Interviewer: The target is a sigma-70 family RNA polymerase sigma factor from an unclassified Pseudanabaena, possibly just one domain.

Target sequence: MIASEQQLKQLVTETCQHPHGSVERQKGLTVLVRLINRSQKLWQDSSTYYEDALQQTWLYFCRNLCEAITAKSAYDSEQSNVITWMNAYLKRRLQDMYIENQQQKQKYAPKQWENNNHTNEIDRAIEHIATPPPSSNLLEQLQKWVEVDRTKILRHTYIRDRTDVNAQILILKRLPPETSWQILAQEFALPVSTLSSFYQRKCIPLLKEFYEKQIVA

Starting 88-residue minibinder: MSSSRRRRRMAQRLMLHLLDMLEDMDSEELEGFYRFLDEHGMLEQFNAFYAMADRGRLSASQAPPVMMLMELLEAFRELVRRRRRRRR

Computed backbone of the complex, before any changes:
Amino acid sequence: MIASEQQLKQLVTETCQHPHGSVERQKGLTVLVRLINRSQKLWQDSSTYYEDALQQTWLYFCRNLCEAITAKSAYDSEQSNVITWMNAYLKRRLQDMYIENQQQKQKYAPKQWENNNHTNEIDRAIEHIATPPPSSNLLEQLQKWVEVDRTKILRHTYIRDRTDVNAQILILKRLPPETSWQILAQEFALPVSTLSSFYQRKCIPLLKEFYEKQIVA
Amino acid sequence: MSSSRRRRRMAQRLMLHLLDMLEDMDSEELEGFYRFLDEHGMLEQFNAFYAMADRGRLSASQAPPVMMLMELLEAFRELVRRRRRRRR
Repeated sequence: MIASEQQLKQLVTETCQHPHGSVERQKGLTVLVRLINRSQKLWQDSSTYYEDALQQTWLYFCRNLCEAITAKSAYDSEQSNVITWMNAYLKRRLQDMYIENQQQKQKYAPKQWENNNHTNEIDRAIEHIATPPPSSNLLEQLQKWVEVDRTKILRHTYIRDRTDVNAQILILKRLPPETSWQILAQEFALPVSTLSSFYQRKCIPLLKEFYEKQIVA
Repeated sequence: MSSSRRRRRMAQRLMLHLLDMLEDMDSEELEGFYRFLDEHGMLEQFNAFYAMADRGRLSASQAPPVMMLMELLEAFRELVRRRRRRRR
């Protein structure tokens, strides 16, 4: 069932008539969440920070729909529908995180840009190789893919000025049984924050692409 | 990655388990729980986690706060059980 803009407007009005924290308010919020999610009209992208931005957007929604807890004013249905209001916030958070991520790229992997110019054919090959459906041995398949690194994209994704500290090595160390960040910091003589930030911003996207290709096939 | 993916899957499972526990609550317990969350500044965060879990989009960074919500729920239920025992 797909709700119209008018049905969403009426539900927001009805939900916000109930006191904050009441069961009736929470039931209304639950229905709103489901309708908005089922509409598939919230902005989507494939960035590694998308889930964080989306979480911040839902938190903003919950805080500022009926009352202005963190915003200057609560949602105003006369200015826009609720999905448009959420998307404006979500797109701003994604823009902020994109800028932050680009600054991180300049600090951690400037040489990755030069090496990646030669990977277009290899990137297509990776997509085709990941055709089988996921098996119960997905971890084993991941470990083999990382160890082989057929395209060399993993070993060419590295911390600035430290080609010995790259995505291949860090992913292998973090597979079960994982080596702790504290031990890795000692091994590589780098701060924990540097290693974990690089892993989140560079290694996680590569793993996500592998995982998504296993599902699509 | 497996630690991050494991934490993401754990967060999703914990949130779904929390929702199952809430379905077993009567209206008095639910209202009390929502008020308890609100008093601890967690009501909006709980709602946002529900919205993310509804799409299967909880991230690994959200596992510790979801675990805290589970602990808050268990603490709340123990408080209710103690109050009901004292009245008997």

Where is the site?

Designer: It is mostly helical. The binder's third helix lies against target Val33, Trp58, Leu59 and Cys62, with polar contacts around them. The structures are computed, and each edit's effect is inferred from predictions rather than measured.

Interviewer: The best design so far is our reference. In A51W with Q62Y, binder Ala51 starts against target Val33 and Trp58, with a backbone hydrogen bond to Asn37, while binder Gln62 touches target Gln55. Would this variant be expected to bind less well?

Designer: Yes, it is predicted to bind far less well, and it has no reliable pose. Tryptophan probably cannot fit where alanine sits, though Q62Y may contribute.

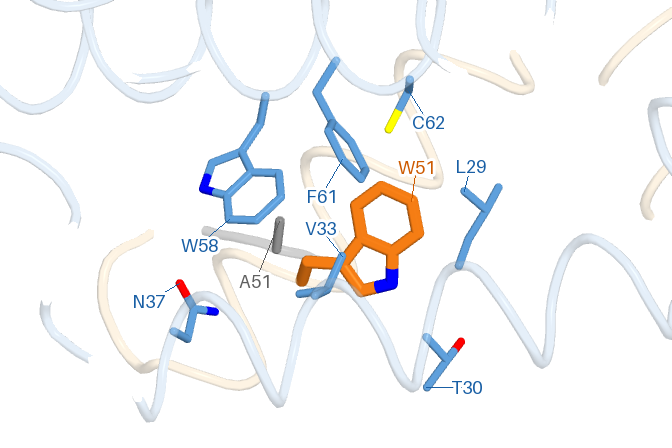
A51W near target Val33, Asn37 and Trp58, with the old side chain gray, the new one orange and target residues blue. Throughout, dashed lines are the polar contacts of just the one model drawn; the text follows the consensus of the predictions, so the two can differ.

Interviewer: Would S4F with F49Y be a step backward? Binder Ser4 has no lasting contact, and Phe49 rests on target Gln55.

Designer: No, the prediction is more like standing still, so the reference stays. Binder Tyr49 keeps that contact and hydrogen-bonds to target Glu178. The pose shifts, and binder Met68 meets target Pro176. Extra contacts need not bring a net gain.

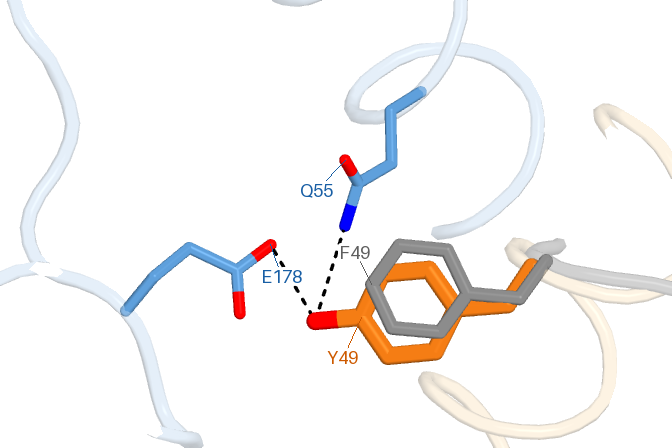
F49Y beside target Gln55 and Glu178.

Interviewer: Is R6Q with E44V favourable? Binder Arg6 has no regular partner; Glu44 hydrogen-bonds to target His20 and touches Cys62, Arg63 and Ile69.

Designer: No, it is predicted to be unfavourable. Of those partners, valine keeps only Cys62. Losing glutamate's reach and polarity likely outweighs gains elsewhere, such as binder Glu31 meeting target Val23.

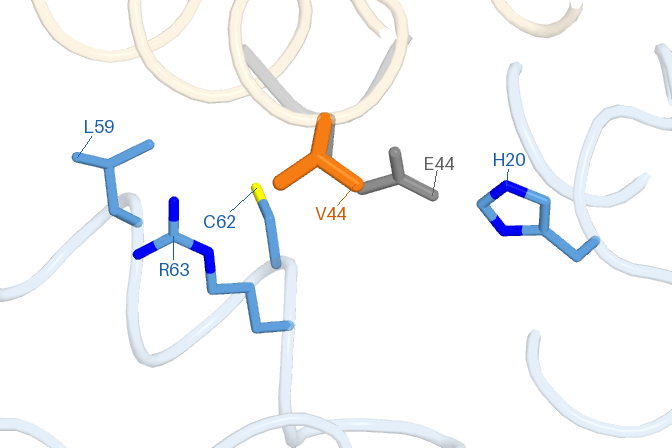
E44V among target His20, Leu59, Cys62 and Arg63.

Interviewer: L30F with E44L replaces that same glutamate and binder Leu30, which grazes target Val23. Does this favour predicted binding or disfavour it?

Designer: It strongly disfavours predicted binding, leaving the binder's placement uncertain. Leucine cannot supply the hydrogen bond to target His20, and phenylalanine might disturb the binder's own packing.

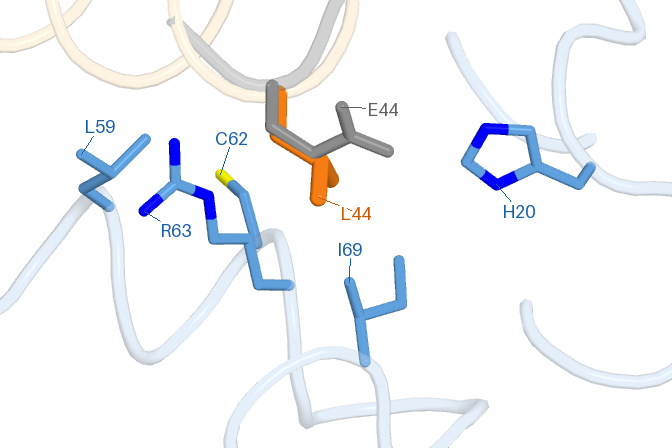
E44L near target His20, Cys62, Arg63 and Ile69.

Interviewer: E31W with A51W changes binder Glu31, which brushes target Val23, and the alanine against target Val33 and Trp58. Claim: this is predicted to beat the reference. Agree or disagree?

Designer: Disagree; predicted binding is far worse, with no dependable pose. Both variants containing A51W fare badly, which suggests crowding, although neither isolates it.

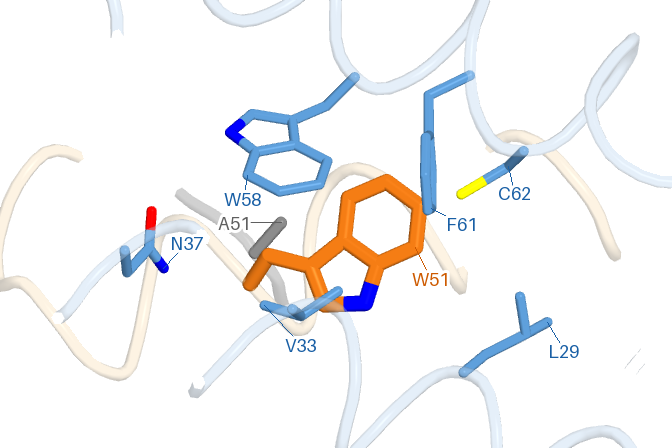
A51W among target Leu29, Val33, Trp58 and Phe61.

Interviewer: Would S4N with L30N be predicted to bind less well than the reference? Binder Ser4 lacks a steady partner, and Leu30 only skims target Val23.

Designer: Yes, far less well, as modelled. The edited positions engage as little as before, but the pose moves and binder Leu43 loses target His20. A polar residue at position 30 may unsettle the packing of the binder's second helix.

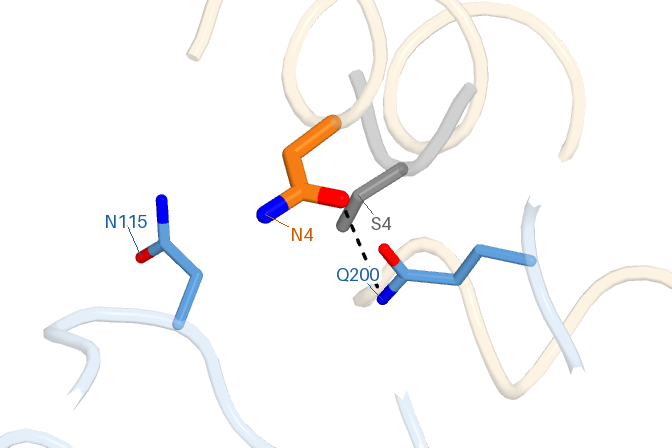
S4N with target Asn115 and Gln200.

Interviewer: Would S3R with M67E set the binder back? Neither Ser3 nor Met67 consistently touches the target.

Designer: Yes, predicted binding worsens greatly. Neither replacement finds a partner, and the pose shifts. Binder Leu43 loses target His20, and binder Arg57 loses its salt bridge to target Glu51. Contacts at the edited positions do not explain this.

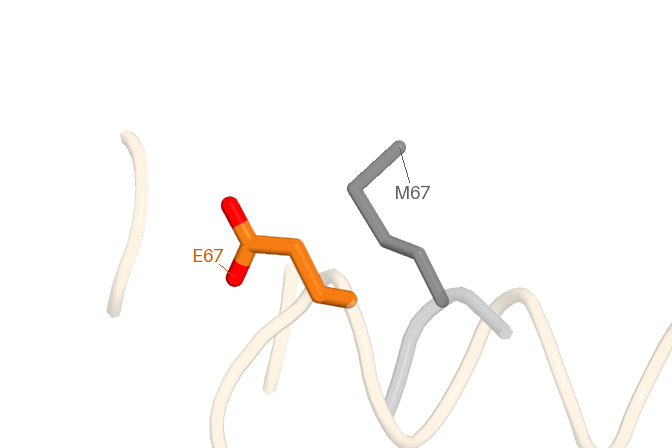
M67E, with no target residue close enough to draw.

Interviewer: Is S4N with L43R a favourable change? Binder Ser4 has no stable contact, while Leu43 lies against target His20 and Gln26.

Designer: No, the prediction is very unfavourable. Arginine hydrogen-bonds to target Gln26 and the Gly21 backbone, but binder Tyr34, Asp38 and Gln45 lose contacts with target Val23, His20 and Leu59, respectively. The long, charged side chain may disrupt its neighbours' fit.

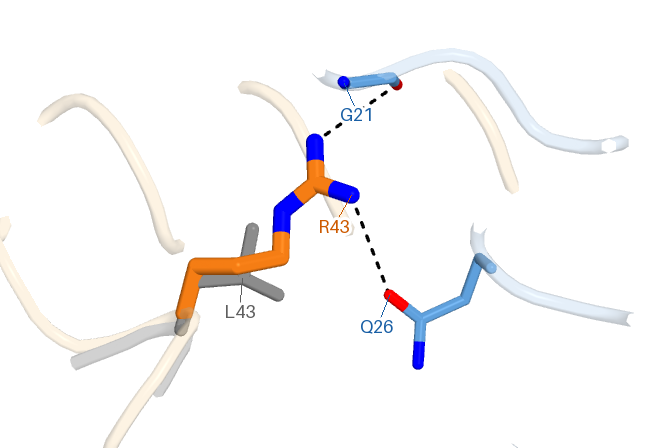
L43R beside target Gly21 and Gln26.

Interviewer: Does N47H with R57L favour modelled binding or disfavour it? Binder Asn47 hydrogen-bonds to target Gln26 and touches Cys62. Binder Arg57 rests on target Tyr50 and pairs with Glu51.

Designer: It disfavours binding in the prediction. Histidine keeps the hydrogen bond and trades target Cys62 for Leu29, while leucine only brushes target Glu51 and Leu54. The lost salt bridge may matter, even though binder Arg8 now pairs with target Glu51.

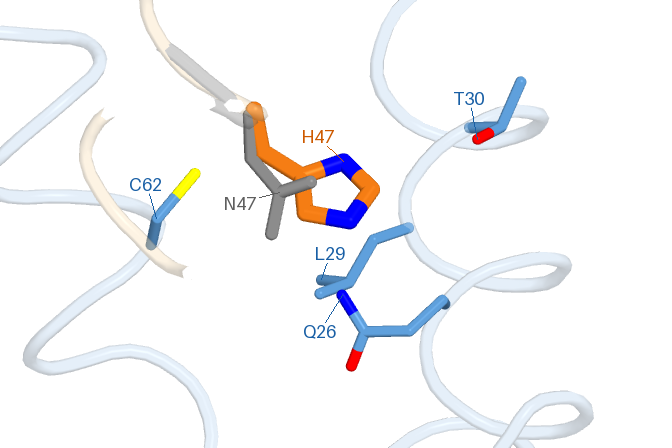
N47H among target Gln26, Leu29, Thr30 and Cys62.

Interviewer: R57K with R81E replaces that same bridging arginine and binder Arg81, which has no lasting target contact. Claim: this variant is predicted to bind better. Agree or disagree?

Designer: Disagree; it is expected to bind far worse. Neither new residue holds a contact, the pose changes, and binder Gln45 leaves target Leu59. Positive charge alone may not replace arginine's reach and shape, though R81E could also be responsible.

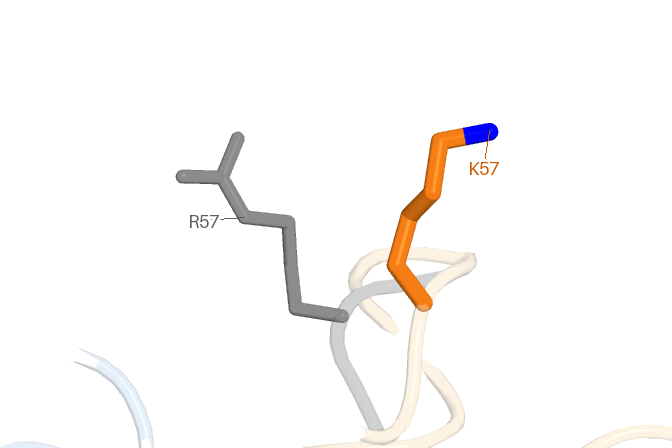
R57K, with no target residue near enough to show.

Interviewer: Would E31P with E44K be expected to bind less well? Binder Glu31 grazes target Val23, and Glu44 contacts target His20, Cys62, Arg63 and Ile69.

Designer: Yes, predicted binding falls sharply, and no trustworthy pose emerges. Proline may distort the second helix, while lysine would bring positive charge near target Arg63.

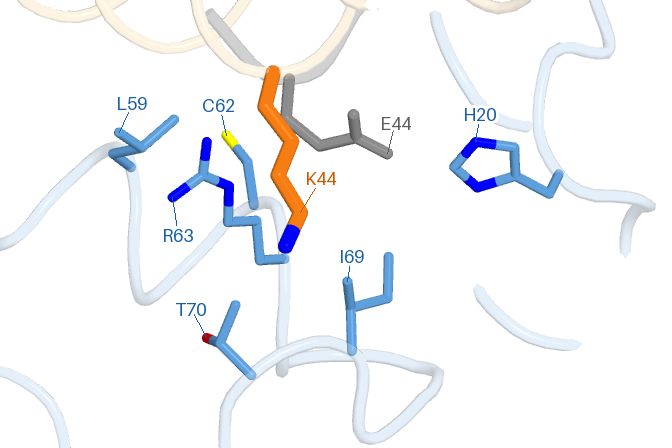
E44K near target His20, Cys62, Arg63 and Ile69.

Interviewer: Would L30W with A51G be a step backward? Binder Leu30 skims target Val23, and Ala51 nestles against target Val33 and Trp58.

Designer: Yes, a large predicted step backward, without a reliable placement. Glycine removes alanine's methyl group and tends to loosen helices, while tryptophan may crowd the binder's fold. Either could explain it.

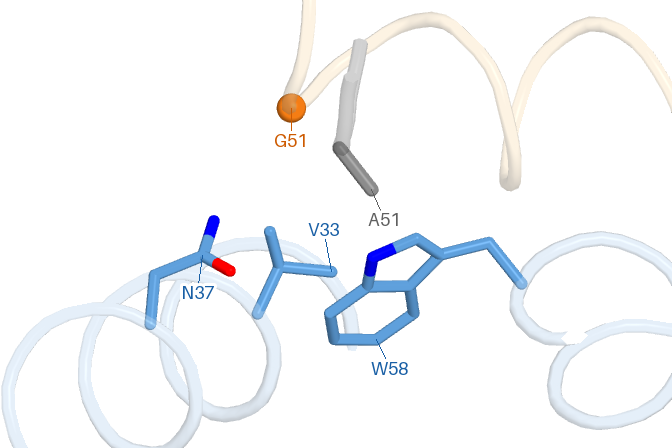
A51G beside target Val33, Asn37 and Trp58.

Interviewer: Is Q45H with S59P favourable? Binder Gln45 touches target Leu59, and Ser59, in a binder loop, hardly reaches target Glu51 and Asp52.

Designer: Yes, it is predicted to be favourable, and this variant becomes the reference. Histidine keeps target Leu59, adds Tyr211, and hydrogen-bonds to Arg63 and Glu212. Proline grazes target Gln55, and binder Glu31 settles against target Val23. Histidine's polar ring plausibly links two stretches of the target, while proline may stiffen the loop, but their contributions cannot be separated.

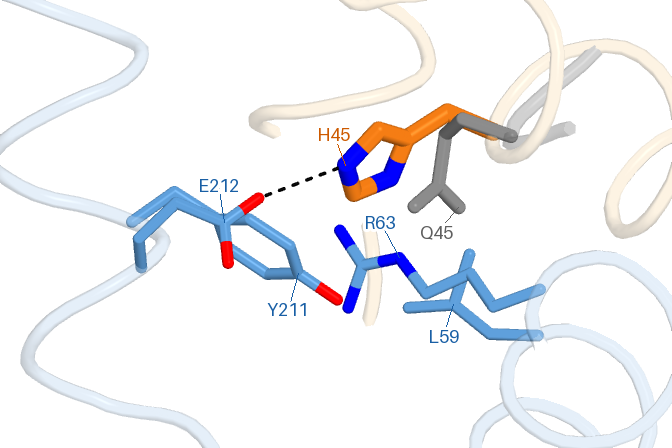
Q45H among target Leu59, Arg63, Tyr211 and Glu212.

Interviewer: On that reference, does S27E with R88Q favour predicted binding or disfavour it? Binder Ser27 brushes target Val23, and the binder's terminal Arg88 has no steady partner.

Designer: Neither, the prediction suggests, so these edits are not kept. Glutamate rests on target Val23 but approaches the target's like-charged Glu24, and glutamine stays unengaged. Binder residues 59 to 61 gain contacts while Pro64 loses target Leu142. The gains and costs may cancel.

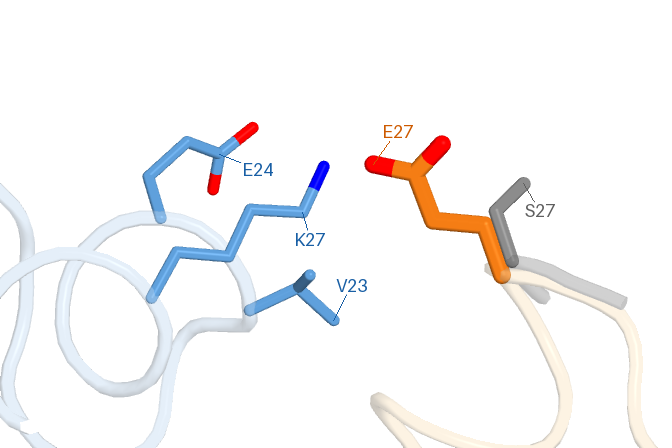
S27E near target Val23, Glu24 and Lys27.

Interviewer: L16R with M70L changes binder Leu16 in the first helix and Met70 in the fourth, neither in regular target contact. Claim: this is expected to beat the reference. Agree or disagree?

Designer: Agree, it is predicted to bind better and becomes the reference. Neither new residue steadily touches the target. Elsewhere, binder Arg55 meets target Glu51, and binder Pro59 and Ala60 engage target Asp52, while contacts from binder Asp54 to target Asn37 and binder Pro64 to target Leu142 disappear. The benefit seems indirect, perhaps through helix packing.

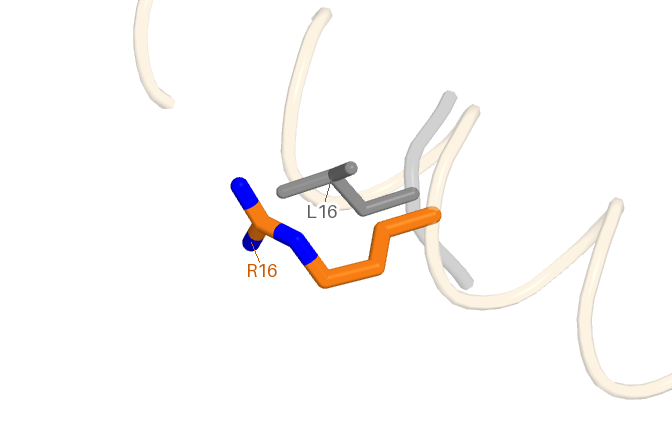
L16R, with no target residue close enough to appear.

Interviewer: Would P64G with E71R be predicted to bind less well than this reference? Binder Pro64 lies against target Leu138, Leu139 and Tyr211. Binder Glu71 forms a salt bridge with target Arg174 and touches Tyr199.

Designer: Yes, far less well by prediction. Glycine holds no contact, arginine meets target Leu138 instead, and the pose shifts, separating binder Met10 and Arg13 from target Pro176 and Glu178. Removing proline's nonpolar ring and reversing the charge facing target Arg174 are both plausible causes.

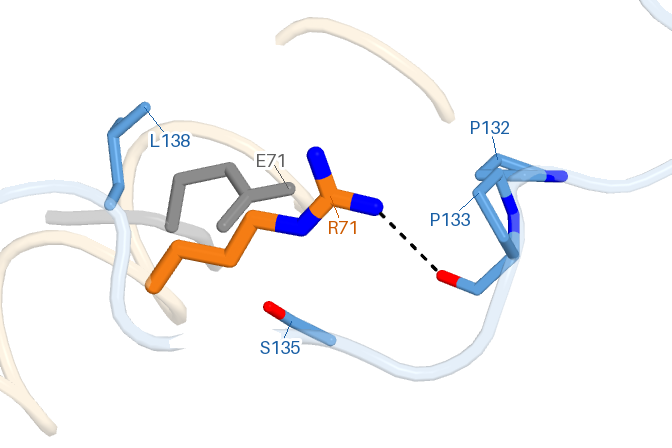
E71R with target Pro132, Pro133, Ser135 and Leu138.

Interviewer: Would L43S with L72V be a step backward? Binder Leu43 touches target His20 and Gln26, and binder Leu72 just reaches target Ile204.

Designer: Yes, modelled binding worsens greatly. Serine keeps only target Gln26, and valine still grazes Ile204. Despite new polar contacts elsewhere, binder Asp38 and His45 lose their hydrogen bonds to target His20 and Arg63. As with L43R, the inference is that leucine's shape supports neighbouring contacts.

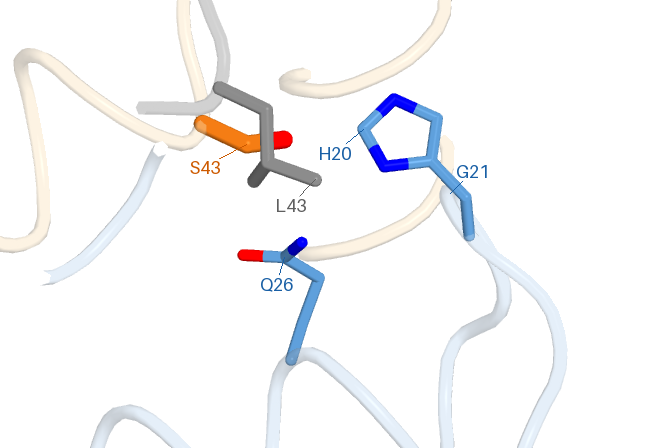
L43S beside target His20, Gly21 and Gln26.

Interviewer: Which design is best overall?

Designer: The one carrying Q45H, S59P, L16R and M70L. It is predicted to bind better than the start, and its interface is modelled with confidence.

Final sequence: MSSSRRRRRMAQRLMRHLLDMLEDMDSEELEGFYRFLDEHGMLEHFNAFYAMADRGRLPASQAPPVMMLLELLEAFRELVRRRRRRRR

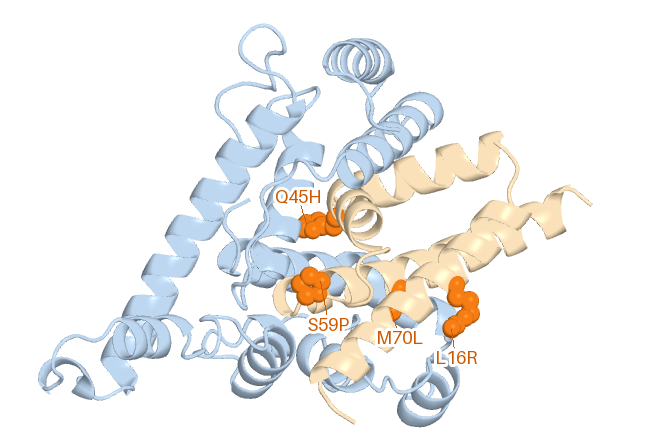
The whole final complex, with the target pale blue, the binder pale orange and side chains that differ from the start as orange spheres.

Interviewer: What does this target want from a binder?

Designer: The predictions favour a third helix with small Ala51 against target Val33 and Trp58, nonpolar Leu43 against target His20 and Gln26, and acidic Glu44 near target His20 and Arg63. Binder His45 offers both ring packing and hydrogen bonds, and Asn47 supplies a polar partner for target Gln26.

In the binder's loop, they favour Arg57 and Pro59 beside the target's acidic Glu51 and Asp52. In the fourth helix, they favour Pro64 against target Leu138, Leu139 and Tyr211, and an acidic residue at binder position 71 facing target Arg174. Binder Arg16 and Leu70 are predicted to help as a pair without steady target contact.

The predictions disfavour variants that enlarge or remove the side chain at binder position 51, strip the charge from 44, reverse it at 71, make 43 polar, or replace Leu30, Arg57 or Pro64. Because the edits come in pairs, each single-position preference remains an inference.